Student: The target is an FCP1 homology domain-containing protein from Desulfomicrobium baculatum: MIDRMDVIALDLEGTLISDAESQRPRPGLRKFLVACKKMAGRVVMFTAVKEDRFRAVARSLVNRRYVPPWFENMEYISWSGFKKDLRFIPRANPELAVLVDDYPDFVLSEQVHRWIKVESFQSPYSCYDTELSRVLKILEQMNE

The starting antibody Fv is: VH: EVKLVESEGGLVQPGSSMKFSCTASGFIFLDYEMAWVRQVPGKGLEWVANISGISGTPDYLDSLKSRFIISRDNAKNILYLQMSSLKSEDTATYYCAREFSTSGFAYWGQGTTLTVSS VL: DIVMTQSQKFMSTSVGDRVSVTCKASQNIVRFLAWYQQKPGQSPKALIYSATKRFSGVPDRFTGSGSGTDFTLTINNVQSEDLAYFCQQDNLQSSTFGGGTKLEIK

Here is the predicted structure of the unmutated complex.
Amino acid sequence: MIDRMDVIALDLEGTLISDAESQRPRPGLRKFLVACKKMAGRVVMFTAVKEDRFRAVARSLVNRRYVPPWFENMEYISWSGFKKDLRFIPRANPELAVLVDDYPDFVLSEQVHRWIKVESFQSPYSCYDTELSRVLKILEQMNE
Amino acid sequence: EVKLVESEGGLVQPGSSMKFSCTASGFIFLDYEMAWVRQVPGKGLEWVANISGISGTPDYLDSLKSRFIISRDNAKNILYLQMSSLKSEDTATYYCAREFSTSGFAYWGQGTTLTVSS
Amino acid sequence: DIVMTQSQKFMSTSVGDRVSVTCKASQNIVRFLAWYQQKPGQSPKALIYSATKRFSGVPDRFTGSGSGTDFTLTINNVQSEDLAYFCQQDNLQSSTFGGGTKLEIK
């Protein structure tokens, strides 16, 4: 049956890239983002990186062709506190949103069933890292 | 080099208004959230307000939001703090600060002192 | 309202020592914690963000540890200067600071 997923919420640091300062793209980043956009109605940025800084990082990644052009202008989730509560996503049912994040401490205990854990992308940065491919398969299975 | 320079401080009476400015250089001002933090003599630090770059959205310490207004001029790279109905407890050194890409304040100005006394 | 407590206002130590400055949050703040150093008459200098990560240019003799409610700044090879250390929580909207810990160098 349809496993409805209206929103894919993506972490930035340790998930898609190394960090905002070094900006190393994770292997398969562009392909992953394209696939996410086809799969869900909304793909949103849910990061502890401040929006102004995210927009600058995203602009750099677009110019370097590591991400699709829409990445720079994607919806950014304003949030506060200490947990990435899916209820911060405006006009979304938290039971139809998915959080892709490498840091378990950000996940609300009552929302763990909506969390896809990603192994942190950190030094030494392997060009053979396949985590985004693994996450994509999980997302595809949820969408079936 | 990141540089933040606050305007000159002053001595004012209770009930007065005062406006501080902070001139920023050495970075793309629009790309960063900016903040004001104050330090009461002999005490710790207290966050006053912050303001996002692109959207210009402010947040305030709850006790100050009725009297203080943070703003920015992105064309001139200037951060402002408008303070009204000043009280003796507002006496402090006020710091302009640049928020880091995550939590924390990576860069601070030298500070400017406001004294509110009769 | 999150209270950050640094229970030791003053700590005595000697040049070259290893010292630990502690900070306790009134509730679980995960890793949303920063540490600052301040010299008399100067503005704060950033040391640690996200509980354990050093800001650019900060020597590795400064180490942050902890998560949740209990946090520690460890300072190896203490220098001969009078310095204060402050912790800060930041919930991405507002923040609060600890009261500070001053090292007294013998």

How does it sit?

Tutor: All structures and outcomes here are computed, not measured. Numbering runs sequentially along the heavy chain (HC), light chain (LC) and target.

The HC meets a charged patch: HC Asp31 forms a salt bridge with target Arg59, and HC Glu33 and Glu99 with target Lys50. The LC covers an aromatic patch of target Trp79, Phe82, Tyr103 and Phe106.

Student: Do HC Ser101Trp and LC Phe32Tyr make a better binder than the start?

Tutor: No, a worse one is predicted. HC Ser101 shared a backbone hydrogen bond with target Lys50, and LC Phe32 lay against the aromatic patch. The candidate has no reliable placement, so crowding by the larger side chains is only a guess.

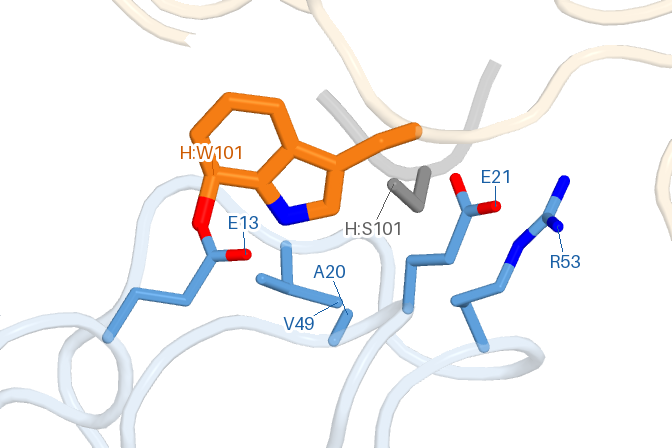
HC Ser101Trp near target Glu21 and Arg53, with the old side chain gray, the new orange and target residues blue. The close-ups each come from a single predicted structure, whose polar contacts are dashed; only those that persist from model to model count as bonds in the text.

Student: HC Asp31Glu with LC Asn91Tyr: good idea or bad?

Tutor: Bad; predicted binding drops sharply. HC Asp31 paired with target Arg59, and LC Asn91, in CDR-L3, bonded backbone to backbone with target Gly81. The new arrangement is uncertain, but either longer side chain might disturb a close fit.

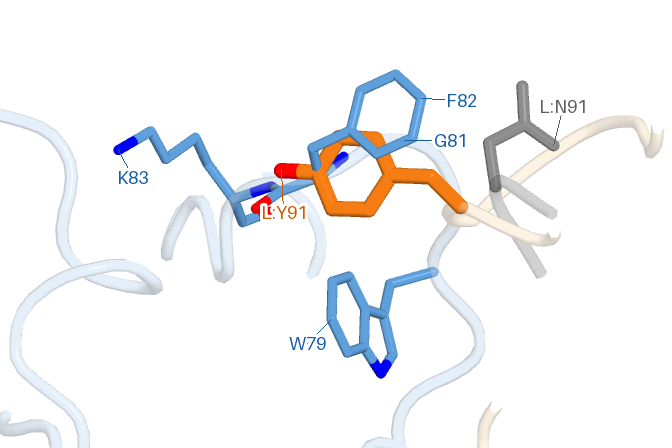
LC Asn91Tyr, laid onto the earlier pose, near target Gly81 and Phe82.

Student: Do HC Glu33Asp and LC Arg31Lys tighten or loosen the modelled complex?

Tutor: They loosen it greatly, leaving no dependable structure. HC Glu33 reached target Lys50, and LC Arg31 rested on target Tyr103. Both charges are kept, but a shorter side chain may miss its partner.

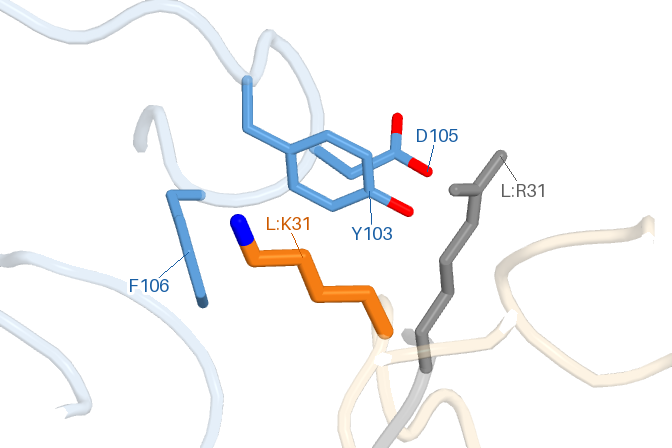
LC Arg31Lys near target Tyr103 and Phe106.

Student: Are LC Val30Phe and Leu92Val favourable?

Tutor: No, strongly unfavourable in the prediction. LC Val30 touched target Phe82 and Asp105, and LC Leu92 met target Trp79. The candidate cannot be placed reliably; both mutations keep hydrophobicity, so shape may matter.

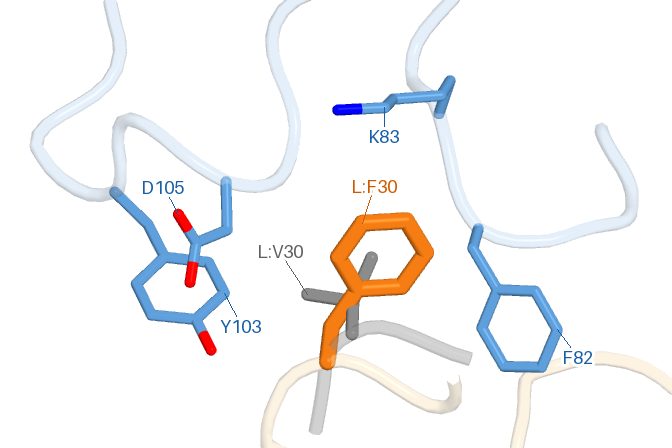
LC Val30Phe near target Phe82 and Asp105.

Student: Is the candidate with LC Arg31Lys and Ala51Ile worse than the start?

Tutor: No, it is predicted to be better, and both mutations are kept. LC Lys31 retains target Tyr103 and adds Phe106, while LC Ile51, in CDR-L2, grazes Tyr103 where alanine made no lasting contact. Better aromatic coverage may outweigh lost HC bonds to target Lys50 and Asp52. This also casts suspicion on HC Glu33Asp in the earlier pairing.

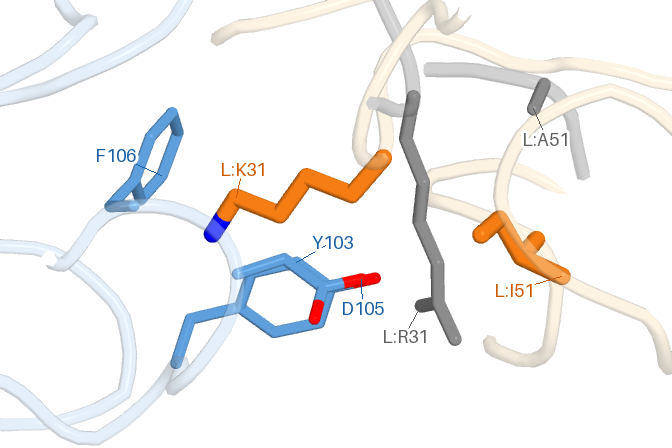
LC Arg31Lys and Ala51Ile near target Tyr103 and Phe106.

Student: Which way does binding move with HC Ser101Tyr and LC Val30Arg?

Tutor: Far downward from the best design so far, by prediction. HC Ser101 was hydrogen bonded to target Glu13, and LC Val30 nestled among the target's aromatics. Both sites may favor small residues, though the new contacts are unresolved.

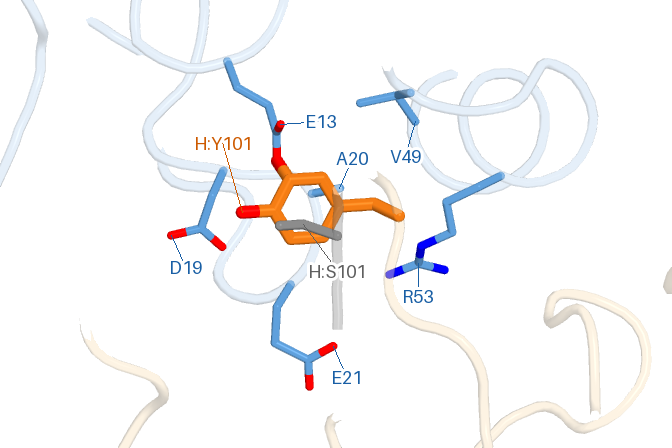
HC Ser101Tyr near target Glu13 and Arg53.

Student: Do HC Asp31Leu and LC Lys53Asn make a better binder?

Tutor: No, a much worse one is expected, with no trustworthy placement. LC Lys53 only brushed target Ser120 and Gln122. The likelier cost is at HC 31, where leucine cannot form the salt bridge with target Arg59.

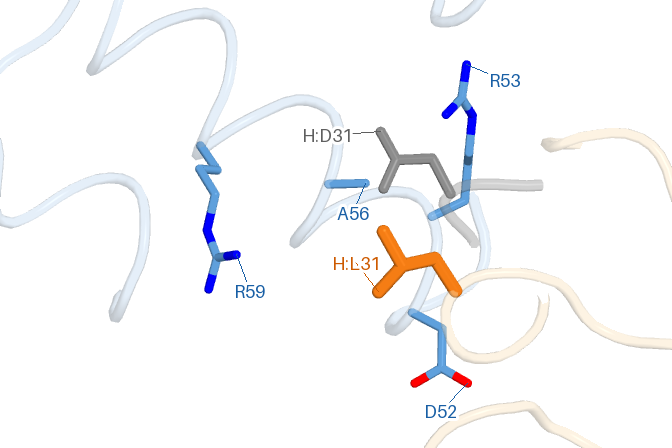
HC Asp31Leu near target Ala56 and Arg59.

Student: HC Ile54Val with Ser55Thr: good idea or bad?

Tutor: Good; predicted affinity rises greatly, and both are carried forward. In CDR-H2, HC Ile54 only skimmed the target, whereas valine sits against target Glu51 and Asp52 and makes a backbone hydrogen bond to Asp52. HC Thr55 gives up serine's bonds to that aspartate.

The binder shifts, losing bonds to target Glu13 and Glu21, but HC Glu33 and Gly53 now bond to target Asp52, and HC Glu99 regains target Lys50. This reseating may explain the gain.

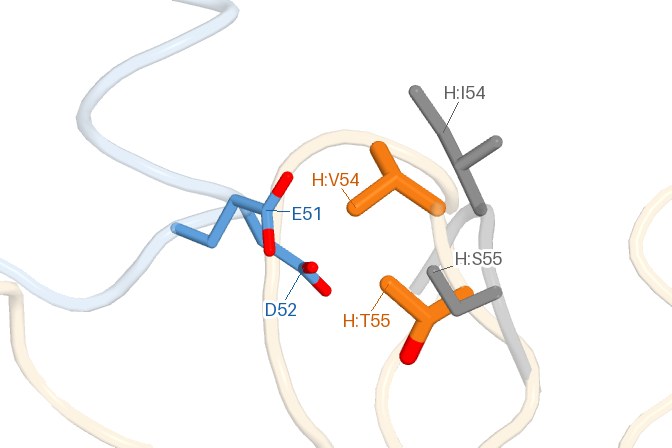
HC Ile54Val and Ser55Thr near target Glu51 and Asp52, with the old binder laid onto the new pose.

Student: Do HC Val54Ala and Glu99Gln tighten or loosen the modelled complex?

Tutor: They loosen it relative to the best design so far, and the binder shifts. HC Ala54 keeps the backbone bond to target Asp52 but loses valine's packing. Neutral HC Gln99 loses the salt bridge to target Lys50. Either could contribute.

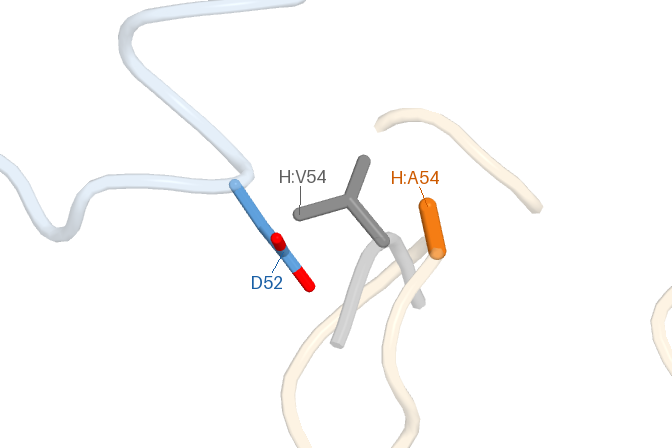
HC Val54Ala near target Asp52, with the old binder laid onto the new pose.

Student: Are HC Asp31Ile and Gly53Glu favourable?

Tutor: No, they are computed to be very unfavourable. HC Asp31 held target Arg59, and HC Gly53 bonded to target Asp52. No reliable structure emerges, but isoleucine lacks the charge, and glutamate could repel Asp52.

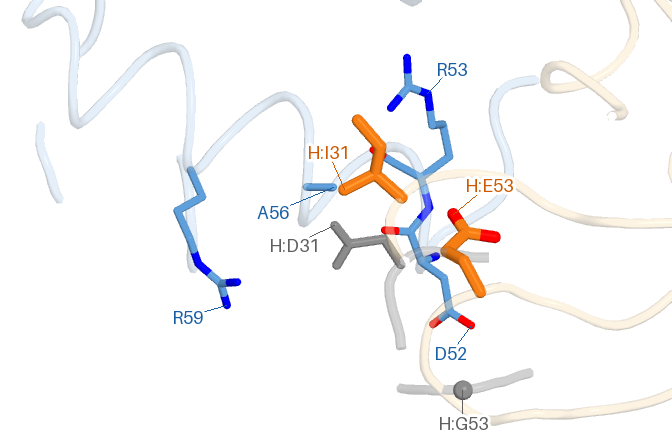
HC Asp31Ile and Gly53Glu near target Asp52 and Arg59.

Student: Is the candidate with HC Tyr32Arg and LC Asp90Ser worse than the best design so far?

Tutor: Yes, far worse in the prediction. HC Tyr32 hydrogen bonded to target Arg53; arginine still touches it but puts two positive charges together. LC Ser90 loses aspartate's salt bridge to target Lys50. Both changes plausibly spoil the charge match.

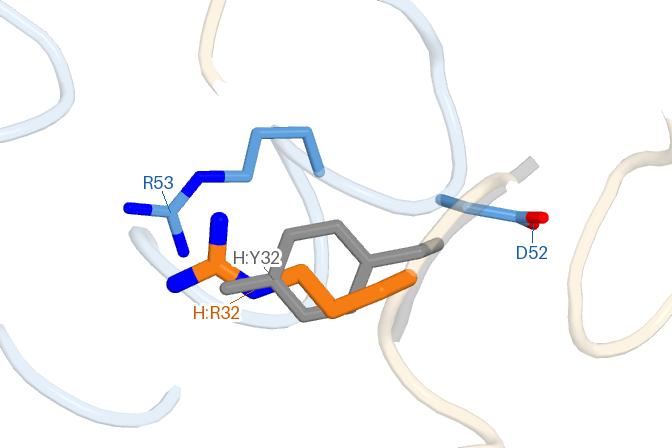
HC Tyr32Arg near target Asp52 and Arg53.

Student: Which way does binding move with HC Ser101Arg and LC Val30Phe?

Tutor: Steeply downward, as modelled. HC Arg101 gains a salt bridge to target Glu13 but loses the backbone bond to Lys50 and contact with Arg53. LC Phe30 keeps target Phe82 but trades Tyr103 and Phe106 for Lys83 and Asp105. The new bridge apparently cannot repay those losses.

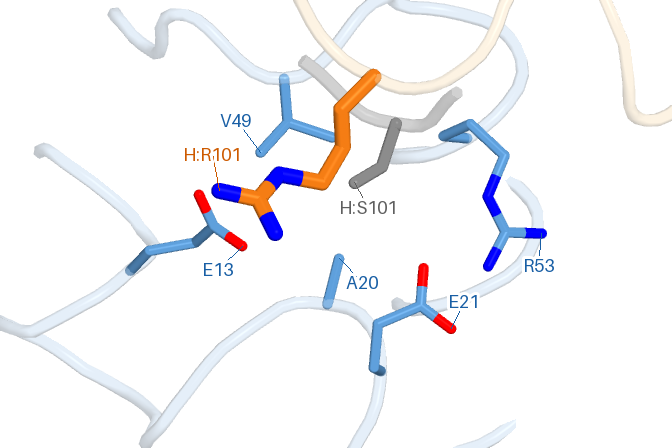
HC Ser101Arg near target Glu13 and Arg53.

Student: Do HC Asp31Pro and Ser101Thr make a better binder?

Tutor: No, a far worse one is predicted. HC Pro31 keeps target Ala56 but loses the Arg59 bridge. HC Thr101 touches target Glu13 instead of Lys50 and Arg53, suggesting that even an extra methyl fits poorly.

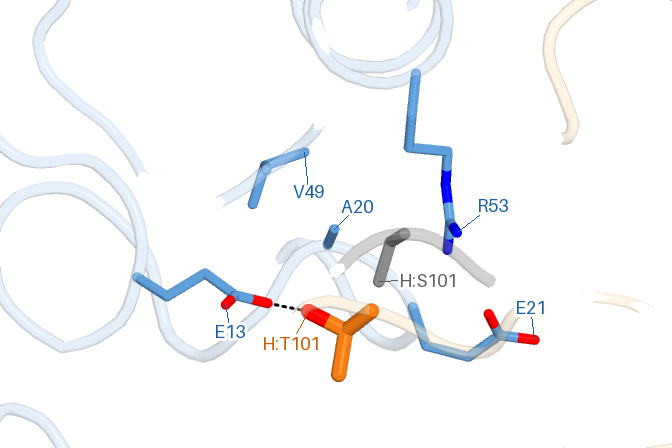
HC Ser101Thr near target Glu13 and Arg53.

Student: HC Asp31Val with Phe100Tyr: good idea or bad?

Tutor: Bad; expected binding falls a long way. HC Tyr100 meets target Glu21 just as phenylalanine did. HC Val31 loses the bridge to target Arg59, the likelier cause, and other bonds to target Asp52 and Lys50 also disappear.

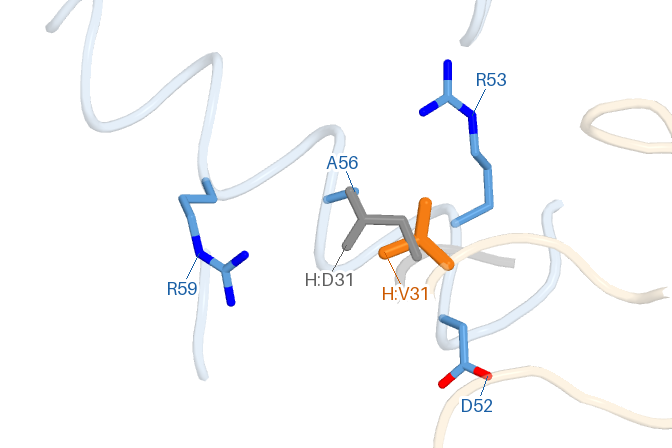
HC Asp31Val near target Ala56 and Arg59.

Student: Do HC Asp31Tyr and Phe100Ile tighten or loosen the modelled complex?

Tutor: They loosen it greatly. HC Tyr31 hydrogen bonds to target Arg59, probably a poor substitute for a charge pair. HC Ile100 leaves target Glu21 and merely brushes Lys50 and Arg53.

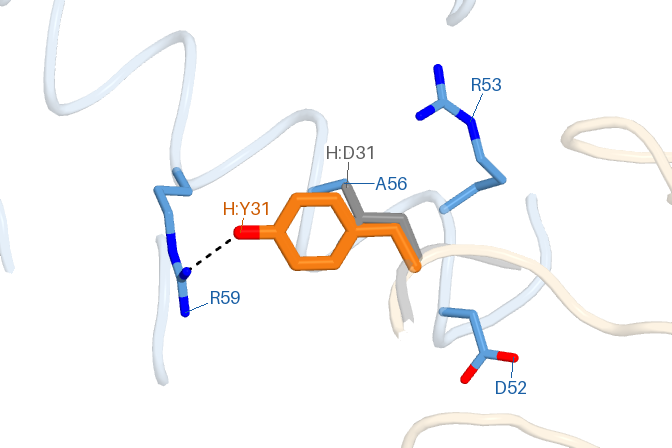
HC Asp31Tyr near target Ala56 and Arg59.

Student: Are LC Phe32Leu and Gln93Lys favourable?

Tutor: Yes, favourable in the prediction, and both are kept. LC Leu32 loses phenylalanine's contacts with target Ala48, Phe82 and Phe106. LC Lys93 loses glutamine's hydrogen bond to target Ser80, although LC Leu92 now rests against that serine. The contacts do not explain the improvement.

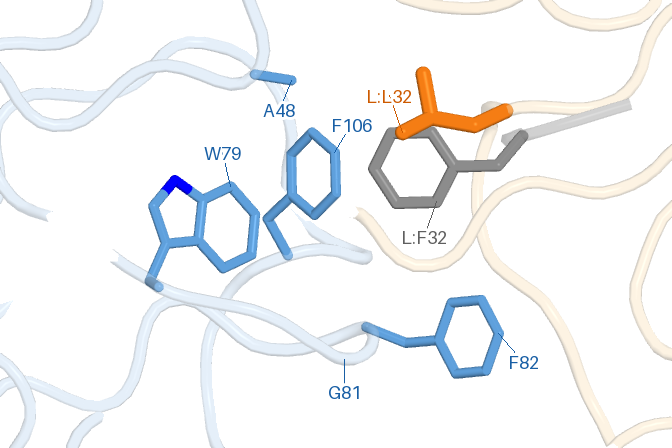
LC Phe32Leu near target Phe82 and Phe106.

Student: Which design is best overall?

Tutor: That last candidate, predicted to bind far better than the start, with a confidently modelled interface: VH: EVKLVESEGGLVQPGSSMKFSCTASGFIFLDYEMAWVRQVPGKGLEWVANISGVTGTPDYLDSLKSRFIISRDNAKNILYLQMSSLKSEDTATYYCAREFSTSGFAYWGQGTTLTVSS VL: DIVMTQSQKFMSTSVGDRVSVTCKASQNIVKLLAWYQQKPGQSPKALIYSITKRFSGVPDRFTGSGSGTDFTLTINNVQSEDLAYFCQQDNLKSSTFGGGTKLEIK

It carries HC Ile54Val and Ser55Thr, plus LC Arg31Lys, Phe32Leu, Ala51Ile and Gln93Lys.

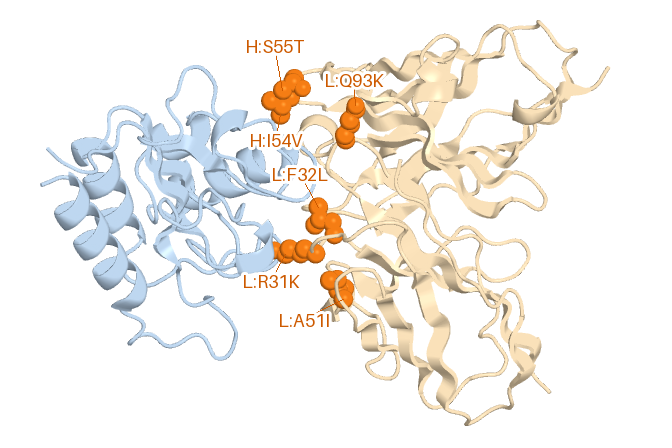
The final complex, with the target pale blue, the binder pale orange and side chains that differ from the start as orange spheres.

Student: What does this target want from a binder?

Tutor: Mutations came in pairs, so individual preferences are inferences. The predictions favor acids facing the target's positive charges: HC Asp31 for Arg59, and HC Glu33, HC Glu99 and LC Asp90 for Lys50. They favor HC Tyr32 beside target Arg53, and compact HC Gly53 and Val54 offering backbone bonds to target Asp52. On the target's aromatic patch, they favor hydrophobic LC Val30 and Leu92, with the long side chain of LC Lys31.

They argue against replacing HC Asp31, even with glutamate, enlarging HC Ser101 or LC Val30, removing acids around target Lys50, and placing like charges beside target Asp52 or Arg53.